The binder covers a compact patch on a bacterial SnoaL-like polyketide cyclase, where a loop runs into a short strand beside an exposed helix. The binder is a nanobody, and it reaches this surface mainly through CDR3. Every structure and binding outcome here is a computer prediction, and none has been measured.

Target sequence: MNPKALATRSAREVLEDHLNLAKGWDFETDLARNFDPDIVLMTTYGLFRGVEGLRQKVRLLQEQLPEGEWTYHTIMVERHLGFLEWSGVGTNGARVEDGADSYLIEDGKIRAMTIHYTVLPGSPSED

Starting nanobody: QVQLVESGGGLVQAGGSLTLSCVASGRTFSDLTFGWFRQAPGKEREFVAAIILSDGSTNYADSVKGRFTISRDDAKNTVYLQMNSLKPEETAVYYCAAAPYELRMFLRSLFDYWGQGTQVTVSS

Backbone model:
């Protein structure tokens, strides 16, 4: 898709494309299509900036929930704002039940995000 | 790339004090978050204290609040850990760590740069 066509996408189109790519862990495509290179991420873990900060956030999440399987419970878009409630589970059994993200989306790019989630450990072997 | 060198460790009696230093080079000092971690034999590294140099805010593990103070000297590119009222269970190798992010949770994996550590031994 050419850069001009990407820039004309609605906020909903951007968010839905991002969520689809995130579900498949296709970060490099997601980065190229959906993120402002000057993005700001305000998270429980800190403030991360730019491509470097976004890569660090992705690495942290991959470490916490390896091969994470995401479920999206609430998706809302109004004007330039997106909102997501999500859960996930990693192959290590760790899980998130309280994921909440918000998005500022302008000119076909995510410009800023807020991200909240709590990592819960996997259940011990039952018996 | 950031290089970190700790100093100031040693032997001290329980109830005593030590100051650890961490000299940083390689990146703009004020852009970093610093943390002190410690590792007792056979245990994992645990968080002790952090300072976010961009705004000067600090954070401490509950076990050290009120006894340990983290501080900075920008002219020397140095972060300090003042440790007062030391307990024998605080015997450990203490590590300085740094990250190029404004951290608010101080997980080991978020710190990209690590010193080699300095031994603190607290005798009873």
């Amino acid at each position: 898709m050419n850069p001009k066509a990407l820039a004309t996408r609605s906020a909903r189109e951007v968010l839905e494309d991002h969520l689809n790519l995130a579900k498949g862990w296709d970060f490099e495509t997601d980065l190229a299509r959906n993120f402002d290179p000057d993005i700001v991420l305000m998270t429980t873990y800190g403030l991360f900036r730019g491509v470097e900060g976004l890569r660090q956030k992705v690495r942290l999440l991959q470490e916490q929930l390896p091969e994470g399987e995401w479920t999206y419970h609430t998706i809302m878009v109004e004007r330039h704002l997106g909102f997501l409630e999500w859960s996930g589970v990693g192959t290590n059994g760790a899980r998130v039940e309280d994921g909440a993200d918000s998005y500022l989306i302008e000119d076909g790019k995510i410009r800023a995000m807020t991200i909240h989630y709590t990592v819960l450990p996997g259940s011990p072997s039952e018996d | 790339q950031v290089q970190l060198v700790e100093s100031g460790g040693g032997l001290v009696q329980a109830g005593g004090s030590l100051t650890l230093s961490c000299v940083a080079s390689g990146r703009t000092f004020s852009d970093l978050t610093f943390g002190w971690f410690r590792q007792a034999p056979g245990k994992e590294r645990e968080f002790v204290a952090a300072i976010i140099l961009s705004d000067g805010s600090t954070n401490y593990a509950d076990s050290v609040k009120g006894r340990f103070t983290i501080s900075r000297d920008d002219a020397k590119n140095t972060v300090y850990l003042q440790m007062n009222s030391l307990k024998p269970e605080e015997t450990a190798v203490y590590y300085c760590a740094a990250a190029p992010y404004e951290l608010r949770m101080f997980l080991r994996s978020l710190f990209d740069y690590w010193g080699q550590g300095t031994q603190v031994t607290v005798s009873s």

Numbering is sequential along each chain and follows no antibody scheme. On the target, the loop supplies Thr44 and Tyr45, the strand runs from Gly46 to Arg49, and the helical face presents Glu52, Gly53, Gln56, Arg59, Leu60 and Glu63. Each variant is built on the best design so far, the incumbent, and compared with it.

The first variant combines Y101D and L107M. The binder's Tyr101 lies against the target's Phe48, Glu52, Gly53 and Gln56, and its Leu107 rests on Tyr45. This variant is thought to be far less able to bind. No reliable pose emerges, but aspartate plausibly fits poorly, since it replaces a broad ring with a negative charge near Glu52.

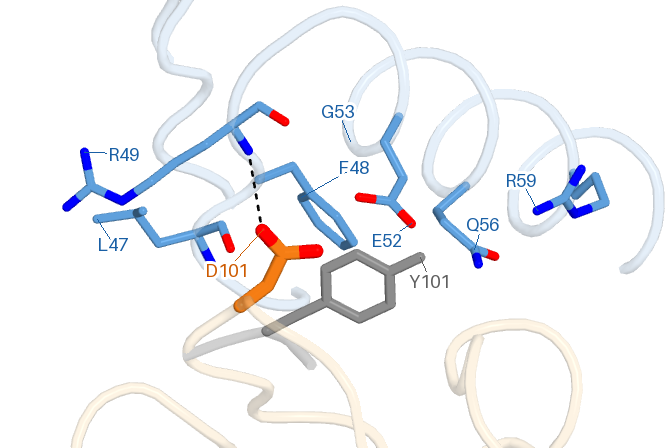
Y101D is shown near the target's Phe48, Glu52 and Gln56, with the old side chain gray, the new one orange and target residues blue. Throughout, dashed lines are the polar contacts of just the one model drawn; a bond that most other predictions lack is treated as absent in the text.

Next come P100I, L103M and D112N. The binder's Pro100 grazes the target's Glu52, Leu103 sits against Phe48, and Asp112 brushes Gln56. The model suggests that these edits leave affinity much lower, and it cannot place the binder with confidence. Losing proline's rigidity or leucine's branched shape could be responsible.

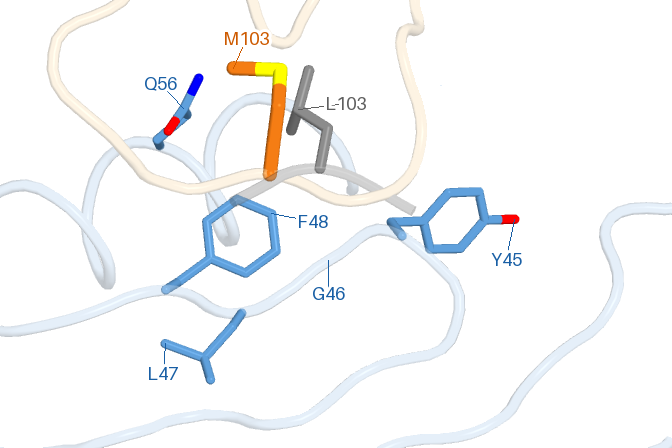
L103M is shown with the target's Tyr45, Phe48 and Gln56.

Y101K and L103I change both binder side chains that meet the target's Phe48. With them applied, predicted binding is sharply reduced and the pose is unresolved. Lysine might complement Glu52 but offers no flat face, while isoleucine branches closer to the backbone than leucine and may fit differently.

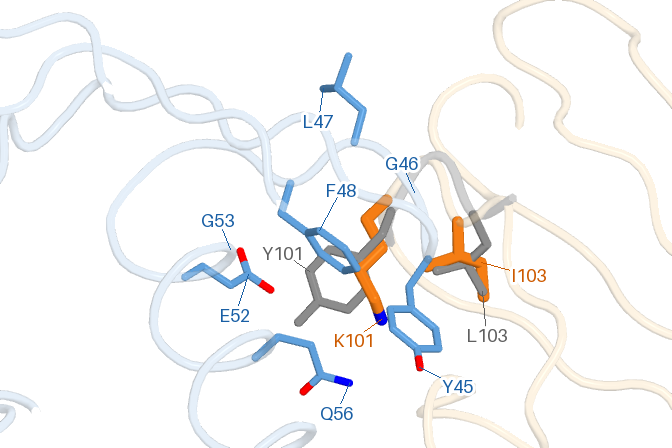
Y101K and L103I are laid onto the incumbent's pose near the target's Phe48, Glu52 and Gln56.

Y101S, L103Y and L110V alter the same pair along with the binder's Leu110, which touches the target's Tyr45, Gln56 and Leu60. By prediction, this binder may well bind far less avidly, and no dependable complex forms. Serine and valine probably leave gaps that a larger residue at 103 cannot fill.

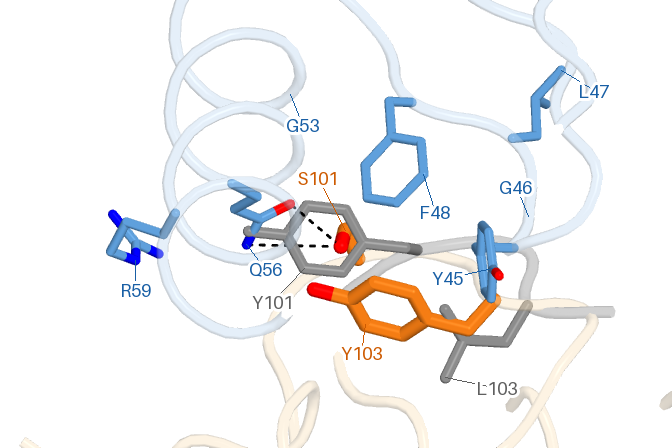
Y101S and L103Y are shown with the target's Tyr45, Phe48 and Gln56.

L103F and R104T change the binder's contact with Phe48 and the adjacent Arg104, which lies on the target's Gly46 and shares a backbone hydrogen bond with Tyr45. If these edits go ahead, the incumbent is expected to remain much the better binder. The pose is uncertain. Phenylalanine may crowd Phe48, or threonine may disturb the backbone pairing.

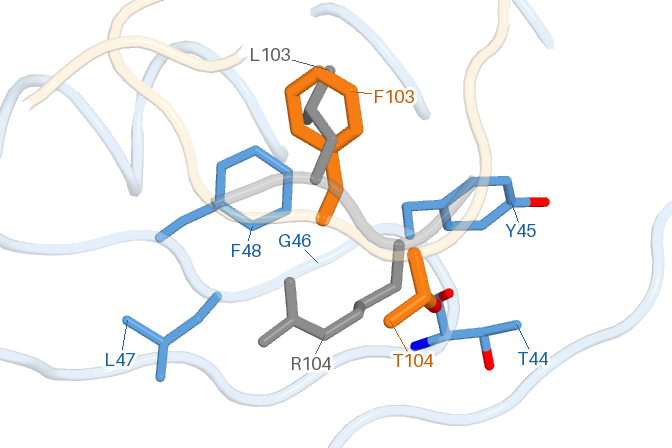
L103F and R104T are overlaid on the incumbent's pose beside target residues Thr44 through Phe48.

L103F is also paired with L107A, replacing the binder leucines that touch the target's Phe48 and Tyr45, respectively. The modelled association seems to deteriorate badly, with no settled pose. Two setbacks cast suspicion on Phe103, although alanine could also leave Tyr45 poorly covered.

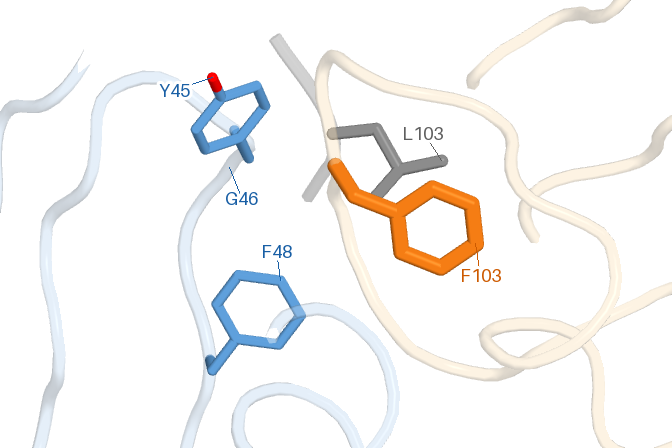
L103F is shown with the target's Tyr45, Gly46 and Phe48.

E102R and L110V change the binder's Glu102, whose backbone hydrogen-bonds to that of the target's Leu47, and Leu110, which bridges Tyr45 and the helix. The variant is predicted to be much less able to bind, and it finds no convincing position. Arginine may be repelled by the target's nearby Arg49, and valine may be too short. The starting design remains the incumbent.

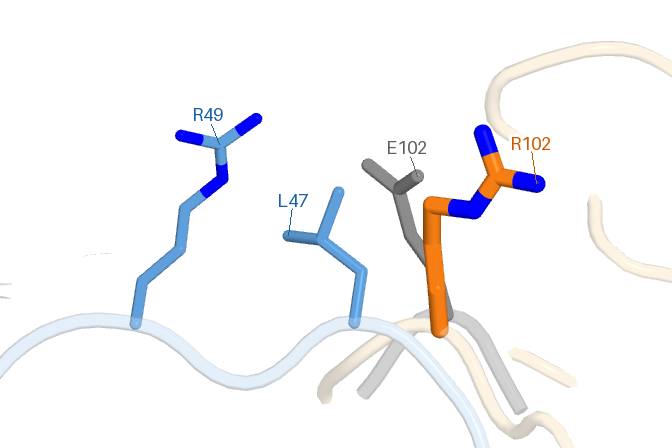
E102R is placed on the incumbent's pose beside the target's Leu47 and Arg49.

F34M changes a CDR1 residue with no steady target contact, while D112E lengthens the binder aspartate that brushes Gln56. The model suggests that the pair leaves affinity higher, and both edits are carried forward. Glu112 forms a salt bridge with the target's Arg59, despite approaching the like charge of Glu52, and the binder's Tyr101 gains a hydrogen bond to the Glu52 backbone. The salt bridge is a plausible source of the gain. Met34 also lacks steady contact, so any contribution from it is presumably indirect.

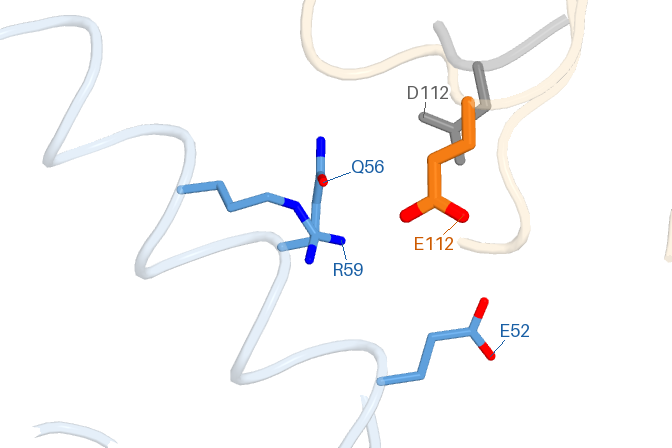
D112E is shown among the target's Glu52, Gln56 and Arg59.

L103T and E112Y replace the binder leucine on the target's Phe48 and the glutamate paired with Arg59. Computed binding falls steeply, and the pose becomes unreliable. Threonine offers less nonpolar surface and tyrosine cannot form a salt bridge, so either could contribute.

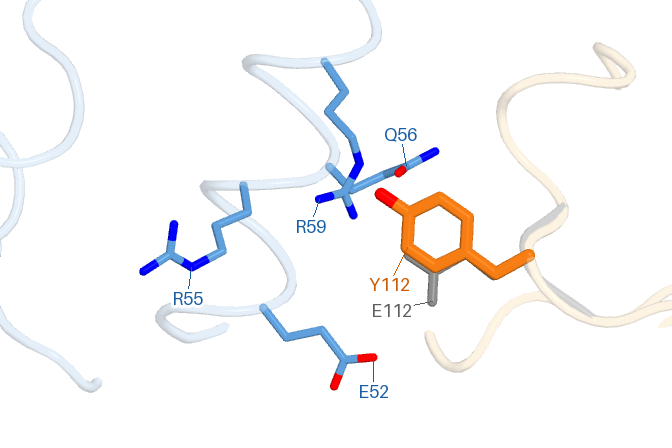
E112Y is superimposed on the incumbent's pose near the target's Glu52, Arg55, Gln56 and Arg59.

Y101F, L107P and L110I come together. The binder's Tyr101 covers Phe48 and the adjoining helix and bonds to the Glu52 backbone, Leu107 rests on Tyr45, and Leu110 now touches Tyr45, Phe48, Gln56 and Leu60. The prediction is that this binder may well bind more avidly, and it becomes the incumbent.

Phe101 keeps the ring's packing without the hydrogen bond, suggesting that the hydroxyl is dispensable. Pro107 still meets Tyr45 and may stiffen CDR3. Ile110 keeps Tyr45 and Leu60, loses Phe48, and bonds to Gln56 through its backbone. The binder's Ser109 gives up a backbone bond to Gln56 and settles against Glu63. No single edit can be credited.

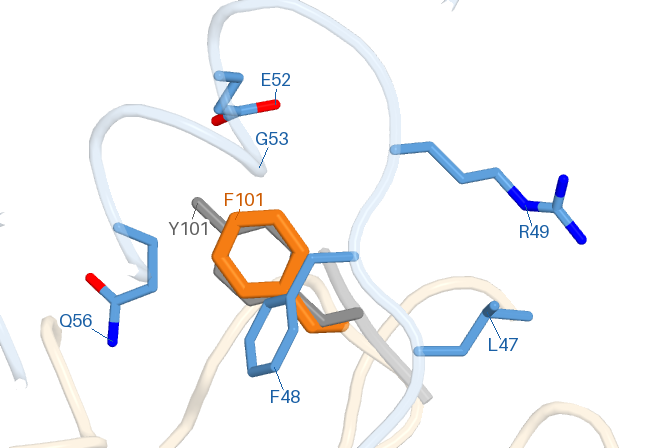
Y101F is shown with the target's Phe48, Glu52, Gly53 and Gln56.

S109T and E112P change the binder serine on the target's Glu63 and the glutamate that, in this incumbent, lies near Glu52 without its Arg59 salt bridge. If they go ahead, the incumbent is expected to be the stronger binder by far. The variant has no trustworthy pose. Proline removes a possible repulsion but may distort the end of CDR3, and threonine's extra methyl may crowd the helix.

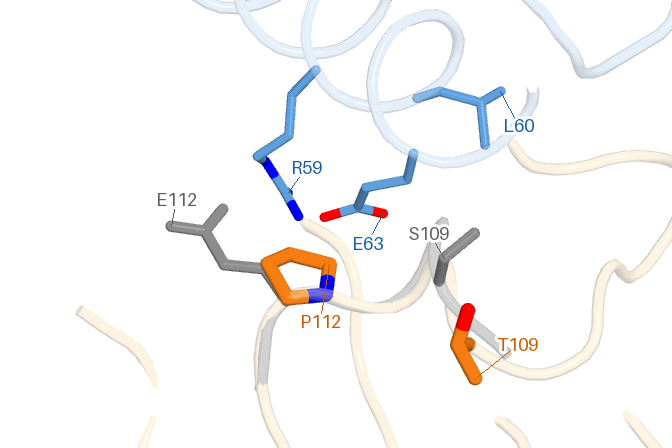
S109T and E112P are laid onto the incumbent's pose near the target's Arg59, Leu60 and Glu63.

I110L and E112D restore two starting residues, replacing the binder isoleucine on the target's Tyr45 and Leu60 and the glutamate close to Glu52. The modelled association seems to improve, and both edits are kept. Leu110 packs against Tyr45, Phe48, Gln56 and Leu60 and retains the backbone bond to Gln56. Asp112 pairs with Arg59 without the close approach to Glu52, while Ser109 stops packing against Glu63. Fuller packing and a better-placed charge probably help. Aspartate made no such bridge in the starting design, so its reach appears to depend on the rest of the binder.

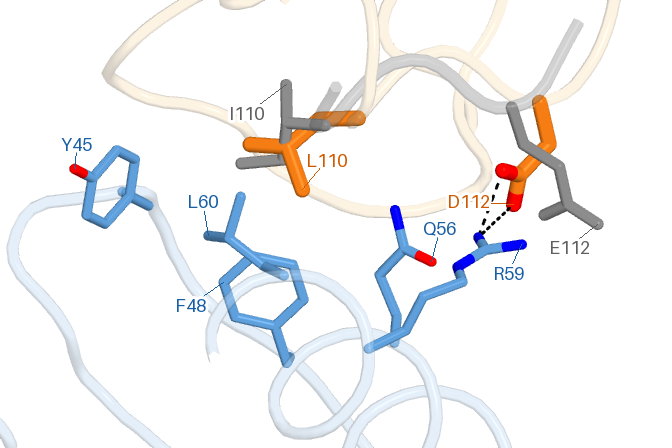
I110L and E112D are shown with the target's Tyr45, Phe48, Gln56, Arg59 and Leu60.

P100I and F101L replace the binder proline at the edge of the target's Glu52 and the ring spanning Phe48, Glu52, Gly53 and Gln56. This variant is thought to be far less able to bind, and its placement is uncertain. Hydrophobicity alone may be insufficient at 101, where a flat ring can lie close over glycine. However, P100I also appeared in an earlier setback and could be responsible.

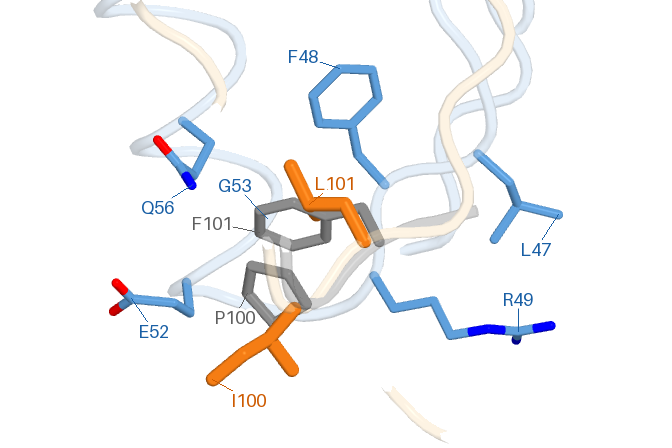
P100I and F101L are shown with the target's Phe48, Glu52, Gly53 and Gln56.

R104D and M105W alter the binder's Arg104, backbone-paired with the target's Tyr45 and lying on Gly46, and Met105, which covers Thr44 and Tyr45. The model suggests a large drop in affinity and gives no credible pose. Aspartate lacks arginine's long aliphatic stem, and tryptophan may be too bulky for this loop.

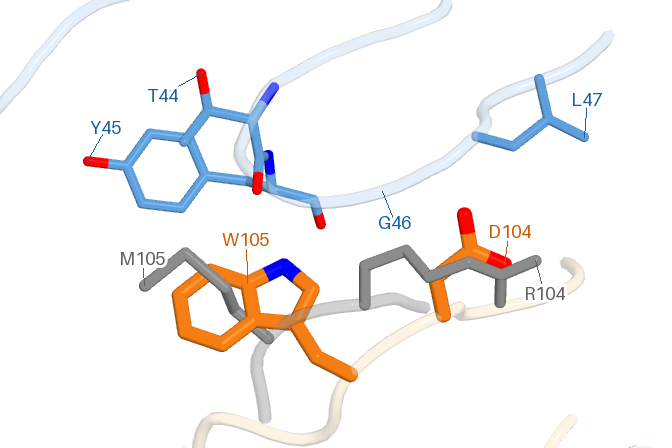
R104D and M105W are shown beside target residues Thr44 through Leu47.

E102Y, L103N and D112N change the binder residues that meet the target's Leu47, Phe48 and Arg59, respectively. With these applied, predicted binding is greatly reduced and no firm pose remains. Likely costs include a polar amide against Phe48 and the loss of the charge facing Arg59, while tyrosine's part is unclear.

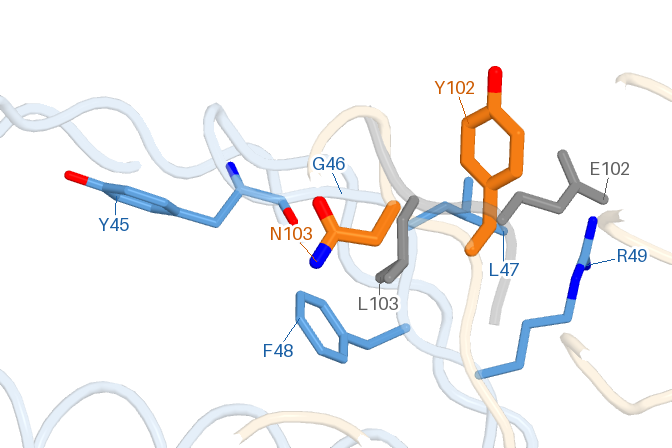
E102Y and L103N are shown along target residues Tyr45 through Arg49.

P100S and M105T replace the binder proline that grazes the target's Glu52 and the methionine on Thr44 and Tyr45. In the model, this binder may well bind far less avidly. Ser100 still skims Glu52, but Thr105 reaches only Tyr45. The binder's Pro107 and Leu110 also lose their packing on Tyr45, as does Glu102 on Leu47. A shorter side chain at 105, a looser backbone at 100, or both may unsettle CDR3 as a whole.

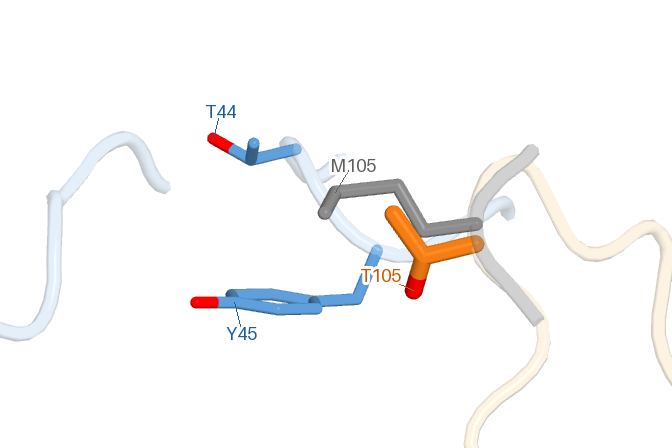
M105T is shown with the target's Thr44 and Tyr45.

R27F, P107L and D112S change the binder's CDR1 arginine, salt-bridged to the target's Glu52, the proline on Tyr45, and the aspartate paired with Arg59. If they go ahead, the incumbent is expected to stay the better binder. Leu107 still rests on Tyr45, but Phe27 makes no steady contact and Ser112 only brushes Gln56. Losing both salt bridges is a likely cause, perhaps compounded by a more flexible loop.

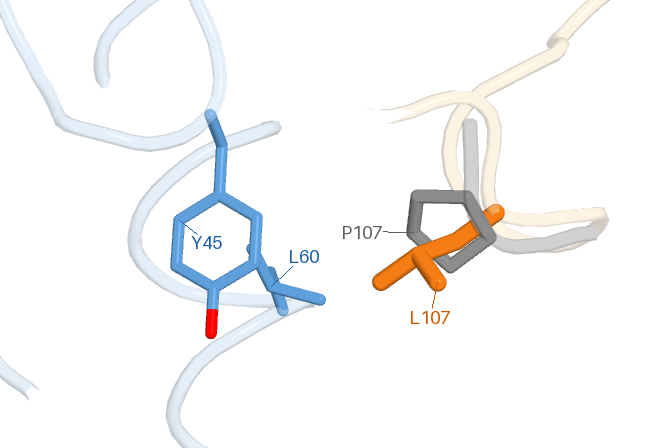
P107L is shown with the target's Tyr45 and Leu60.

The best design overall is the one produced by I110L and E112D, which differs from the start only by F34M, Y101F and L107P. It is predicted to bind far better than the starting nanobody, with moderate confidence in the modelled interface.

Final nanobody: QVQLVESGGGLVQAGGSLTLSCVASGRTFSDLTMGWFRQAPGKEREFVAAIILSDGSTNYADSVKGRFTISRDDAKNTVYLQMNSLKPEETAVYYCAAAPFELRMFPRSLFDYWGQGTQVTVSS

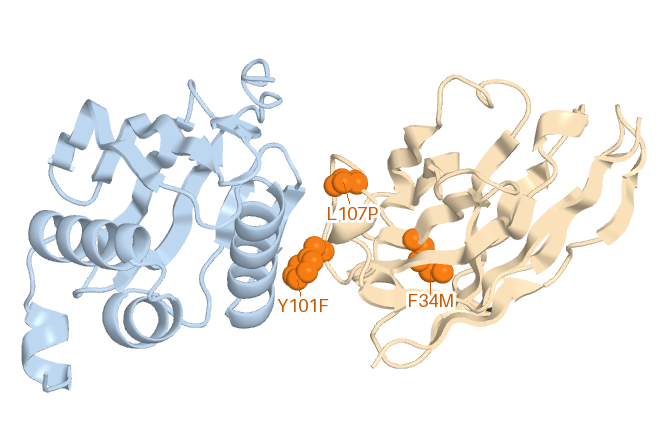
The whole final complex shows the target in pale blue and the binder in pale orange, with side chains that differ from the start as orange spheres.

For this target, the predictions favor a CDR3 that pairs its backbone at 102 and 104 with the target's Leu47 and Tyr45 and surrounds Tyr45 and Phe48 with well-fitted nonpolar side chains. They favor an aromatic ring at binder position 101, leucine at 103, methionine at 105, proline at 107 and leucine at 110, where isoleucine is also tolerated. Around that core, they favor Arg27 facing the target's Glu52, Ser109 hydrogen-bonded to Glu63, and an acid at 112, preferably aspartate, facing Arg59.

The predictions argue against nonaromatic residues at 101, valine at 110, uncharged residues at 112, and replacing Pro100, Glu102, Arg104 or Met105. They are most consistent about Leu103, since every variant that replaces it fares far worse. Because every variant carries several edits, each of these preferences is an inference from combinations.